Side-chain substitutions in a minibinder against a bacterial DinB family protein

The surface covered by this binder, on a bacterial DinB family protein, was a patch of helices and loops where tryptophans lay among positively charged arginines and lysines. It offered a partner both nonpolar faces to rest against and polar groups to pair with.

The target sequence was: MPRPTTAAALSEASQRNFAALLQLVDGLSEEQRTAEFTFPDRDRNVRDVLAHLHHWHLMMLGWYADGSAGRPVHAPAPGYTWRTLPALNAEIRAQYQDVPLDQVRGQLHASHDQLQALIDAQHDPELFEKKHYAWTGSTSLGAYLVGSTSSHYDWAIKKLRKHQRSAF

The starting minibinder, 65 residues long, was: VKLGEDYMNEDLIKKELRKIADELDSDDEEDIFLEAIERMKYTDDKAADFYQFFFVFFDTELFNR

The predicted pose of the binder on its target:
């Protein structure tokens, strides 16, 4: 899918890819939903993938809230850099090990709805002018939202389809 | 490979990531991401930019192996 470069394109891609993700998850058999992946990966099962997406939604919402309030933004997270991303993602995964898949699916849907509302409240300049906000560094709010929604959902869909194919 | 300001170099980036995946004998996104930003000597800011579109670069054959 082409990368969205307008608010309208981002909004549609986020909605479309999220709907496709949920349809894929809801179409998995009970065995597929609970089985571990047959391939090596940080994420071991469907719950881990959805939890990863959900937590990155919360991080994105937090960056926006802090940046909009004039507070410091610590991306990706306090005490982490983009070079220590594997440690951050392992910590995220660890936080959700006692959360069942159905609960994480609901959390993901709620955090998606929050990000979708955020996207739909924006105008093209605020989204796609690079450095419009200081806290997005040398890129844009729209790039961060692509990374938290449409493109991240596409990553999840591809991983879950790999699982669906290899689990029989 | 330089992450382009208008992202017109996507095919070159995909080829480089495929090369890295083959050299690492890995399709682990995190391993490939870290190796890429190391080879390109990205600052943390450039690594943040690259991450936001990293999965666009993975919309092809790396997950079909």
């Amino acid at each position: 899918m082409p990368r969205p470069t307008t608010a309208a394109a981002l909004s549609e891609a986020s909605q479309r890819n999220f709907a496709a993700l949920l349809q894929l998850v809801d179409g998995l058999s009970e065995e597929q939903r609970t089985a571990e992946f047959t391939f090596p990966d940080r994420d071991r099962n469907v719950r881990d993938v959805l939890a990863h997406l959900h937590h990155w939604h919360l991080m994105m919402l937090g960056w926006y809230a802090d940046g909009s309030a004039g507070r410091p933004v610590h991306a990706p997270a306090p005490g982490y850099t983009w070079r220590t991303l594997p440690a951050l993602n392992a910590e995220i995964r660890a936080q959700y090990q006692d959360v069942p898949l159905d609960q994480v699916r609901g959390q993901l849907h709620a955090s998606h709805d929050q990000l979708q509302a955020l996207i739909d409240a924006q105008h093209d300049p605020e989204l796609f002018e690079k450095k419009h906000y200081a806290w997005t560094g040398s890129t844009s709010l729209g790039a961060y939202l692509v990374g938290s929604t449409s493109s991240h959902y596409d990553w999840a869909i591809k991983k879950l389809r790999k699982h669906q194919r290899s689990a029989f | 490979v330089k992450l382009g300001e208008d992202y017109m170099n996507e095919d070159l980036i995909k080829k480089e990531l495929r090369k890295i995946a083959d050299e690492l004998d890995s399709d682990d996104e995190e391993d490939i991401f870290l190796e890429a930003i190391e080879r390109m000597k990205y600052t943390d800011d450039k690594a943040a930019d690259f991450y936001q579109f990293f999965f666009v670069f993975f919309d092809t054959e790396l997950f079909n192996r």

Every statement about binding here came from a prediction of the interface, so structures and outcomes alike were computed, not measured.

In the starting model, the binder's second helix lay against target R83, L85 and P86, while its third helix reached from target W82 across A143 and Y144 to W155. Each trial made one substitution in the best design so far, which we will call the parent sequence, and was ranked against it.

1. With D44->Y in place, the target was predicted to be engaged far worse than by the parent sequence. In helix 3, the aspartate had rested against target W82 and hydrogen-bonded to its backbone. The tyrosine variant could not be placed with confidence. A bulky ring probably could not reproduce that short polar link, and D44 stayed.

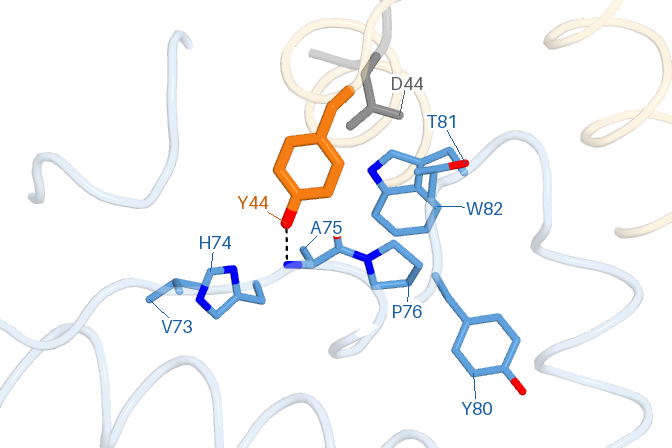
D44->Y beside target T81 and W82, with the old side chain gray, the new one orange and target residues blue. Throughout, dashed lines are the polar contacts of just the one model drawn; the text goes by what most predictions agree on, which may be fewer bonds.

2. When L34->F was made, binding to the target was expected to be poorer. The leucine, in helix 2, had nestled against target R83 and P86, whereas phenylalanine left the binder's position uncertain. Both side chains are hydrophobic, which suggested that shape mattered at this spot.

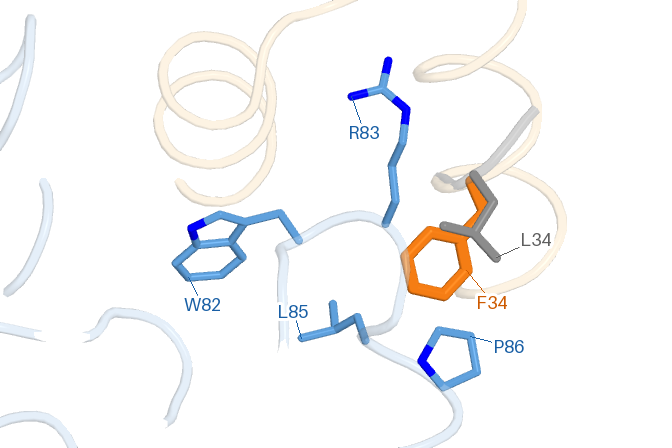
L34->F near target R83 and P86, with the variant laid onto the earlier design's pose.

3. Binding was computed for E29->M, which hurt it. The helix 2 glutamate had lain against target W155 and hydrogen-bonded to it, although close to the like charge of target D41. Methionine removed that repulsion and kept the packing, but gave up the hydrogen bond, which may have been worth more. Binder F58 also lost its backbone bond to target K158.

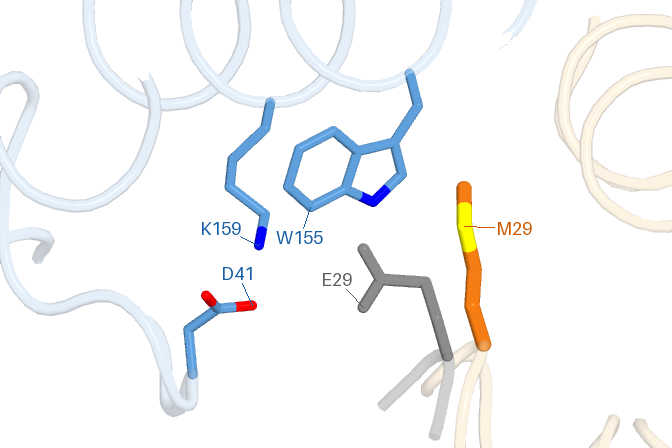
E29->M with target D41, W155 and K159.

4. Against the target, the Y7->R variant was predicted to perform better than the parent sequence, and it was carried forward. Neither residue at this helix 1 position touched the target consistently, and the backbone hydrogen bond from binder F58 to target K158 disappeared. The contacts did not explain the gain.

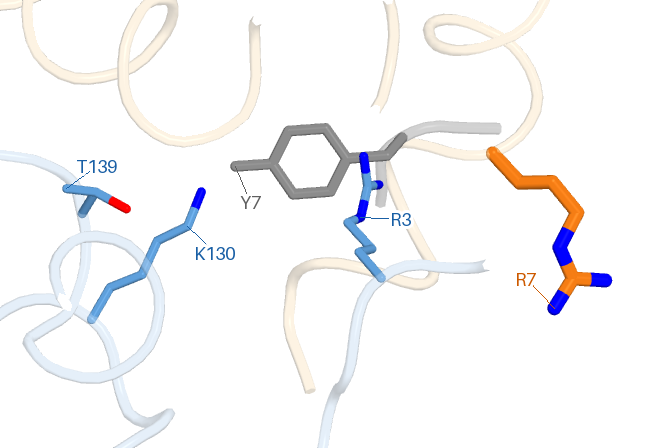
Y7->R with target R3, K130 and T139.

5. With L3->F in place, modelled binding was worse than for the parent sequence. Neither side chain made a lasting target contact from helix 1, yet salt bridges vanished between binder E10 and target R3, and between binder D59 and target K158. The larger ring may have acted indirectly, through the binder's own packing.

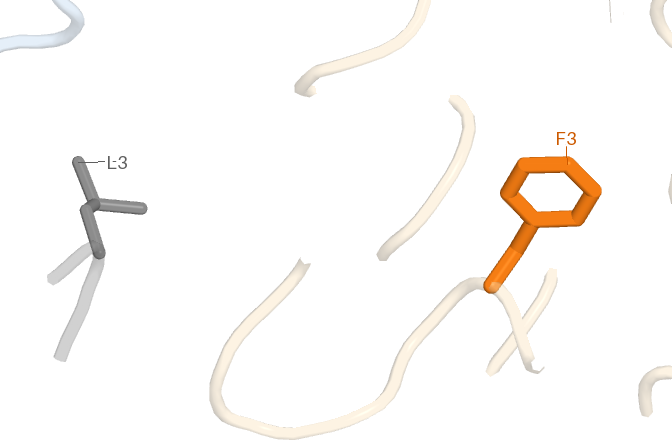
L3->F, with the old binder laid onto the new pose and no target residue near enough to draw.

6. Once Q52->F was made, binding was predicted to be poorer. The helix 3 glutamine had sat against target A143 and Y144, and phenylalanine reached target W63 and W82 as well. But the binder shifted, gaining some contacts while losing others, including its D45 hydrogen bond to target S138. In this parent, the extra packing apparently did not repay the rearrangement.

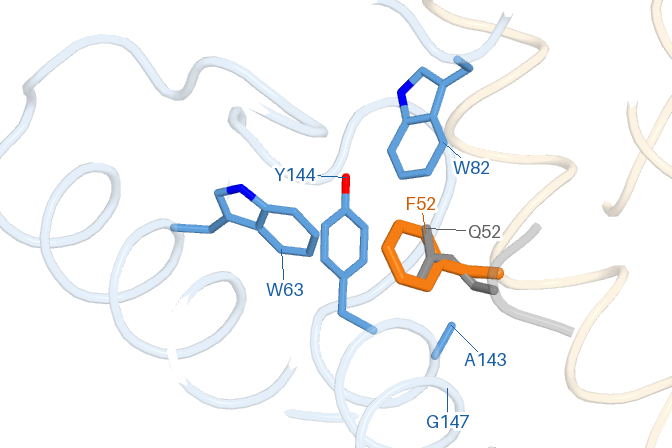
Q52->F among target W63, W82, A143 and Y144.

7. Binding was evaluated for E30->V, which hurt it badly in the prediction. From helix 2, the glutamate had formed a salt bridge with target R42, hydrogen-bonded to target N89 and leaned on target P86. Short, nonpolar valine can make neither polar interaction, the likely reason that no reliable bound arrangement emerged.

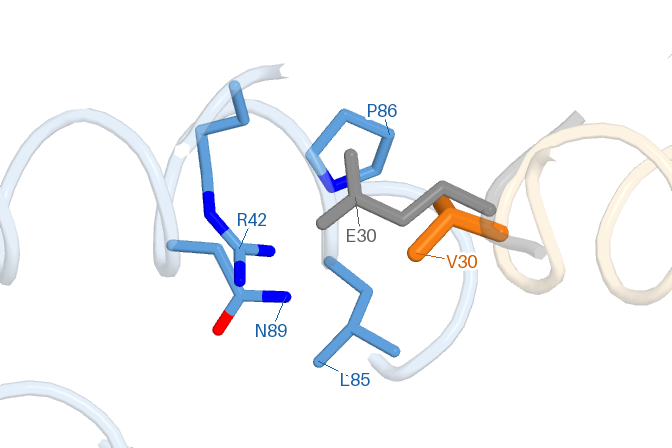
E30->V with target R42, P86 and N89.

8. Against the target, the L34->K variant performed far worse in the model than the parent sequence. Leucine's fit against target R83 and P86 gave way to an uncertain complex. Lysine presumably brought a positive charge too near that arginine, besides lacking leucine's compact branched shape.

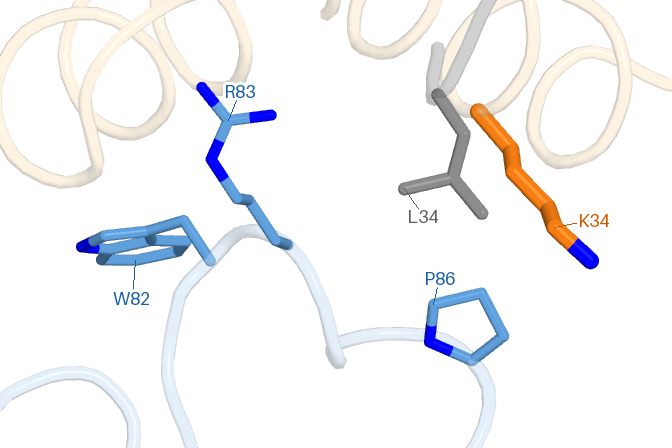
L34->K with target W82, R83 and P86.

9. With E29->F in place, the target was expected to be engaged less well than by the parent sequence. Here the glutamate had a salt bridge to target K159, along with its hydrogen bond and packing at target W155. Phenylalanine found no stable partner, and the binder moved. As with methionine, losing the polar contacts seemed to cost more than escaping target D41 saved.

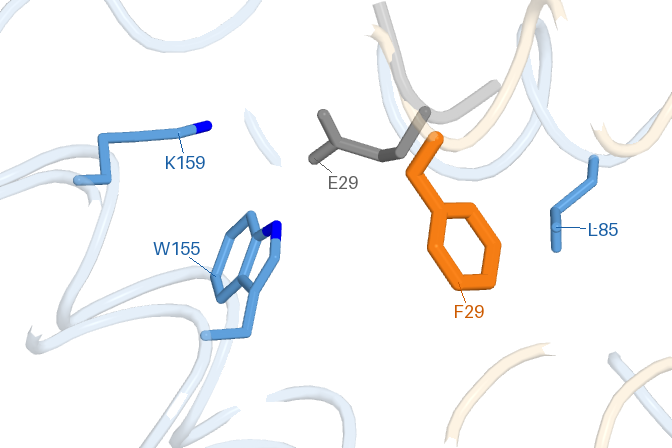
E29->F with target L85, W155 and K159.

10. When D59->T was made, binding was predicted to be better, and the substitution joined R7 in the parent sequence. The helix 3 aspartate had formed a salt bridge with target K158. Threonine held that lysine through a backbone hydrogen bond and settled against target D154 and W155, while binder F33 gained contact with target W82. Some polar contacts were lost elsewhere, but a small neutral residue plausibly suited the neighbourhood of acidic D154 better.

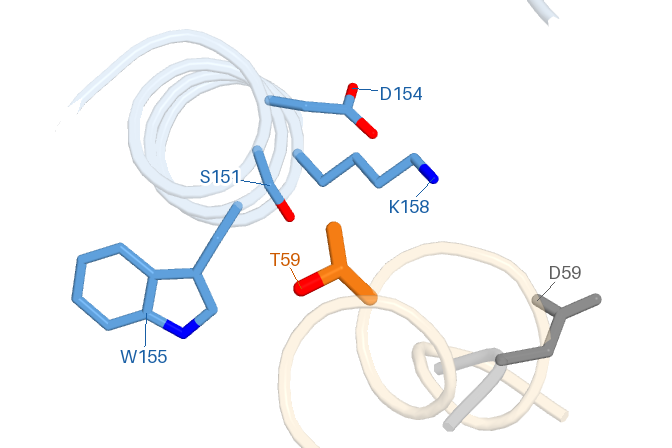
D59->T near target D154, W155 and K158, with the old binder laid onto the new pose.

11. Binding was computed for A48->G, which harmed it severely. The alanine's methyl group had touched target W82 from helix 3, and without it the model found no convincing placement. Glycine both removes that group and tends to loosen helices, and either effect could have been responsible.

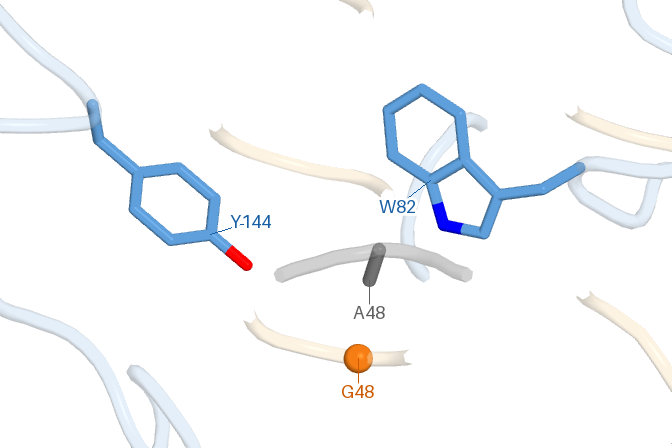
A48->G near target W82 and Y144, with the variant laid onto the earlier design's pose.

12. Against the target, the T59->Y variant was predicted to perform far worse than the parent sequence. Threonine had fitted beside target D154, W155 and K158, but tyrosine yielded no trustworthy complex. Being neutral was evidently not enough, and the space was probably too tight for a ring.

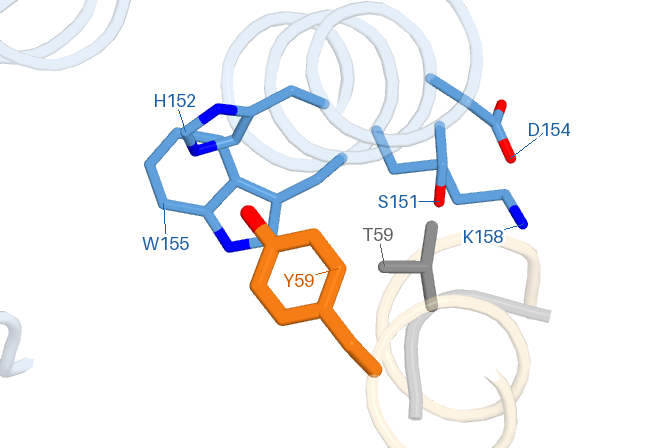
T59->Y near target D154, W155 and K158, with the variant laid onto the earlier design's pose.

13. With D6->M in place, computed binding fell below that of the parent sequence. The helix 1 aspartate had only grazed target K130, and methionine made no consistent contact. Binder E38 gained a salt bridge to target R83, while binder T59 and F63 lost touch with target D154 and K159, respectively. These scattered changes offered no clear cause.

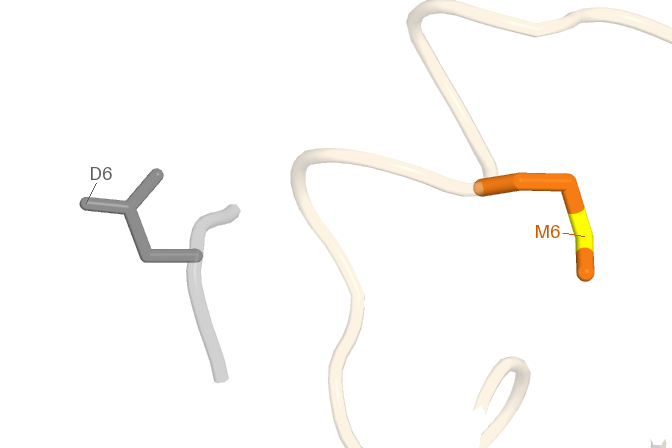
D6->M, with the old binder laid onto the new pose and no target residue near enough to draw.

14. Once F63->Q was made, binding was expected to be better, and the substitution was kept. In the loop after helix 3, phenylalanine had lain against target K158 and K159. Glutamine contacted target W155 and K158 and hydrogen-bonded to the W155 backbone, while binder N64 gained a bond to the target K158 backbone. The amide probably helped anchor the tail in a way the ring could not.

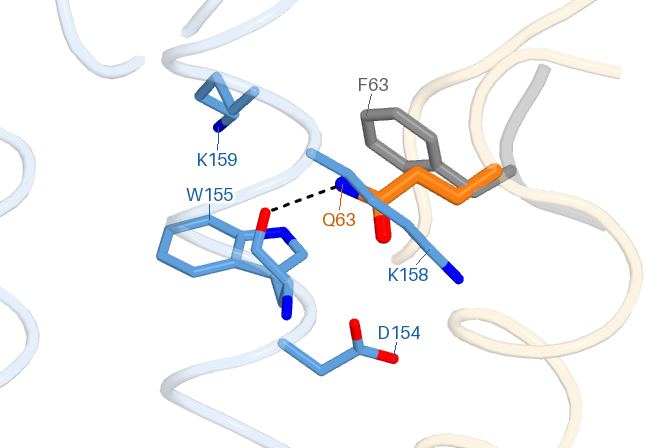
F63->Q with target W155, K158 and K159.

15. Binding was modelled for F33->L, which hurt it greatly. The helix 2 phenylalanine had spanned target W82 and L85, and with leucine the bound position became doubtful. A smaller aliphatic group probably could not replace the broad aromatic face on this nonpolar patch.

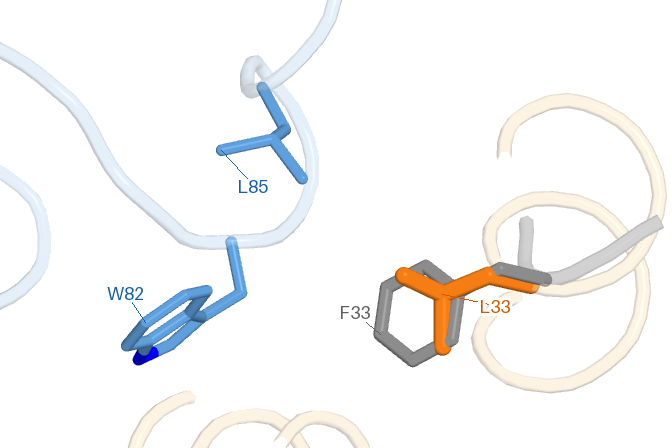
F33->L beside target W82 and L85.

16. Against the target, the D22->E variant was predicted to perform on par with the parent sequence, which stayed as it was. Neither acid, in helix 1, had a persistent target contact, although binder D49 lost its packing against target T139. Keeping the charge at a site outside the interface seemed to matter little.

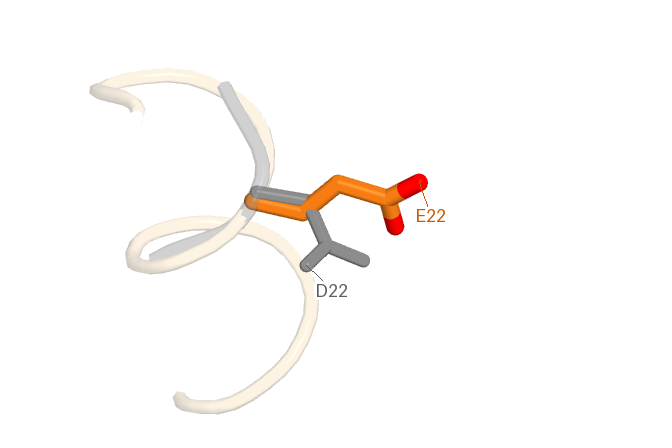
D22->E, with no target residue near enough to draw.

17. With D44->M in place, the target was predicted to be engaged far worse than by the parent sequence. Methionine could not supply aspartate's hydrogen bond to the target W82 backbone, and no dependable pose was found. Since a flexible chain had fared like the rigid tyrosine, the site appeared to need a short polar group.

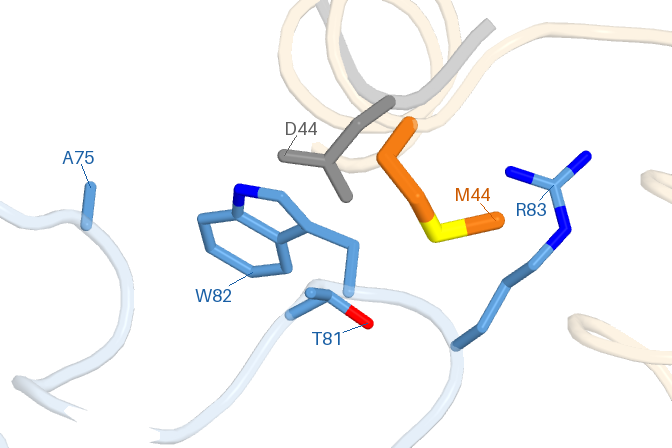
D44->M near target T81, W82 and R83, with the variant laid onto the earlier design's pose.

18. When Q52->F was made again, now alongside binder T59 and Q63, predicted binding was comparable, and glutamine was retained. The ring again added target W63 and W82 to the contacts with A143 and Y144, and binder Y51 gained contact with target W56. This time the binder did not shift, suggesting that the ring's cost depended on the rest of the sequence.

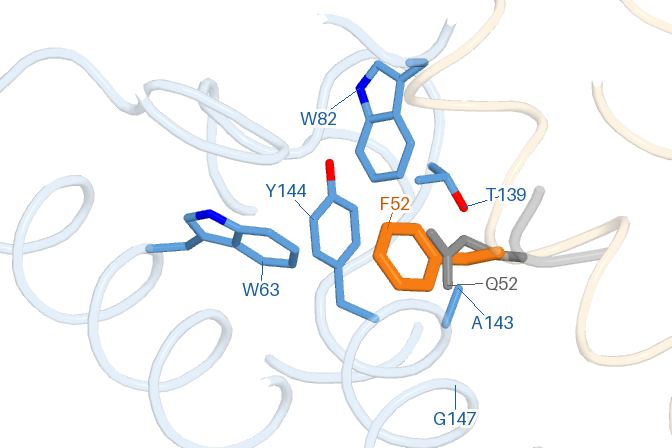
Q52->F among target W63, W82, A143 and Y144.

19. Binding was computed for Q52->L, which damaged it heavily. Leucine kept glutamine's contact with target Y144 but not with A143. Binder D49 also lost its packing on target T139, and binder N64 its bond to the target K158 backbone. Since phenylalanine had been tolerated in this parent, reach or shape seemed a likelier cause than lost polarity.

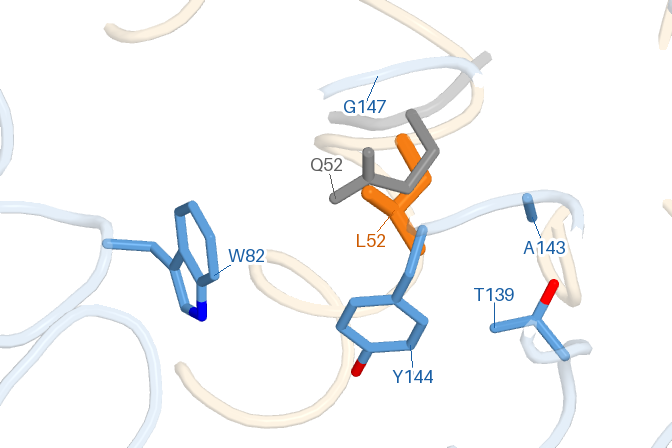
Q52->L with target T139, A143 and Y144.

The best design of the series carried Y7->R, D59->T and F63->Q. It was predicted to bind far better than the start, with a confidently modelled interface.

Its sequence was: VKLGEDRMNEDLIKKELRKIADELDSDDEEDIFLEAIERMKYTDDKAADFYQFFFVFFTTELQNR

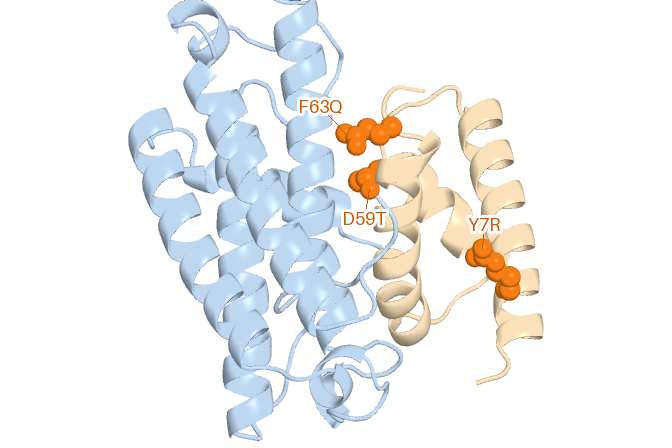
The whole final complex, with the target pale blue, the binder pale orange and the side chains changed by Y7->R, D59->T and F63->Q as orange spheres.

So what did this target want from a binder? Around target W82, R83, L85 and P86, the predictions favored closely fitted nonpolar side chains: an aromatic ring at binder position 33, leucine at 34 and alanine at 48. They also favored acids with specific partners, namely binder E30 for target R42 and N89, binder D44 for the target W82 backbone, and binder E29 for target W155.

Along the target helix bearing D154, W155 and K158, they favored small, neutral threonine at binder position 59 and hydrogen-bonding glutamine at 63. Binder position 52 did best reaching both target A143 and Y144, as glutamine did, with phenylalanine at most its equal. Arginine was preferred at binder position 7, for reasons the contacts left open.

The predictions argued against replacing the bonded acids with nonpolar residues, putting large rings at binder positions 44 or 59, trimming 33 or 48, using leucine at 52, or placing a positive charge at 34 beside target R83. Added hydrophobic bulk never improved predicted binding in these trials, and the better guide appeared to be matching each side chain's size and polarity to its neighbours on the target.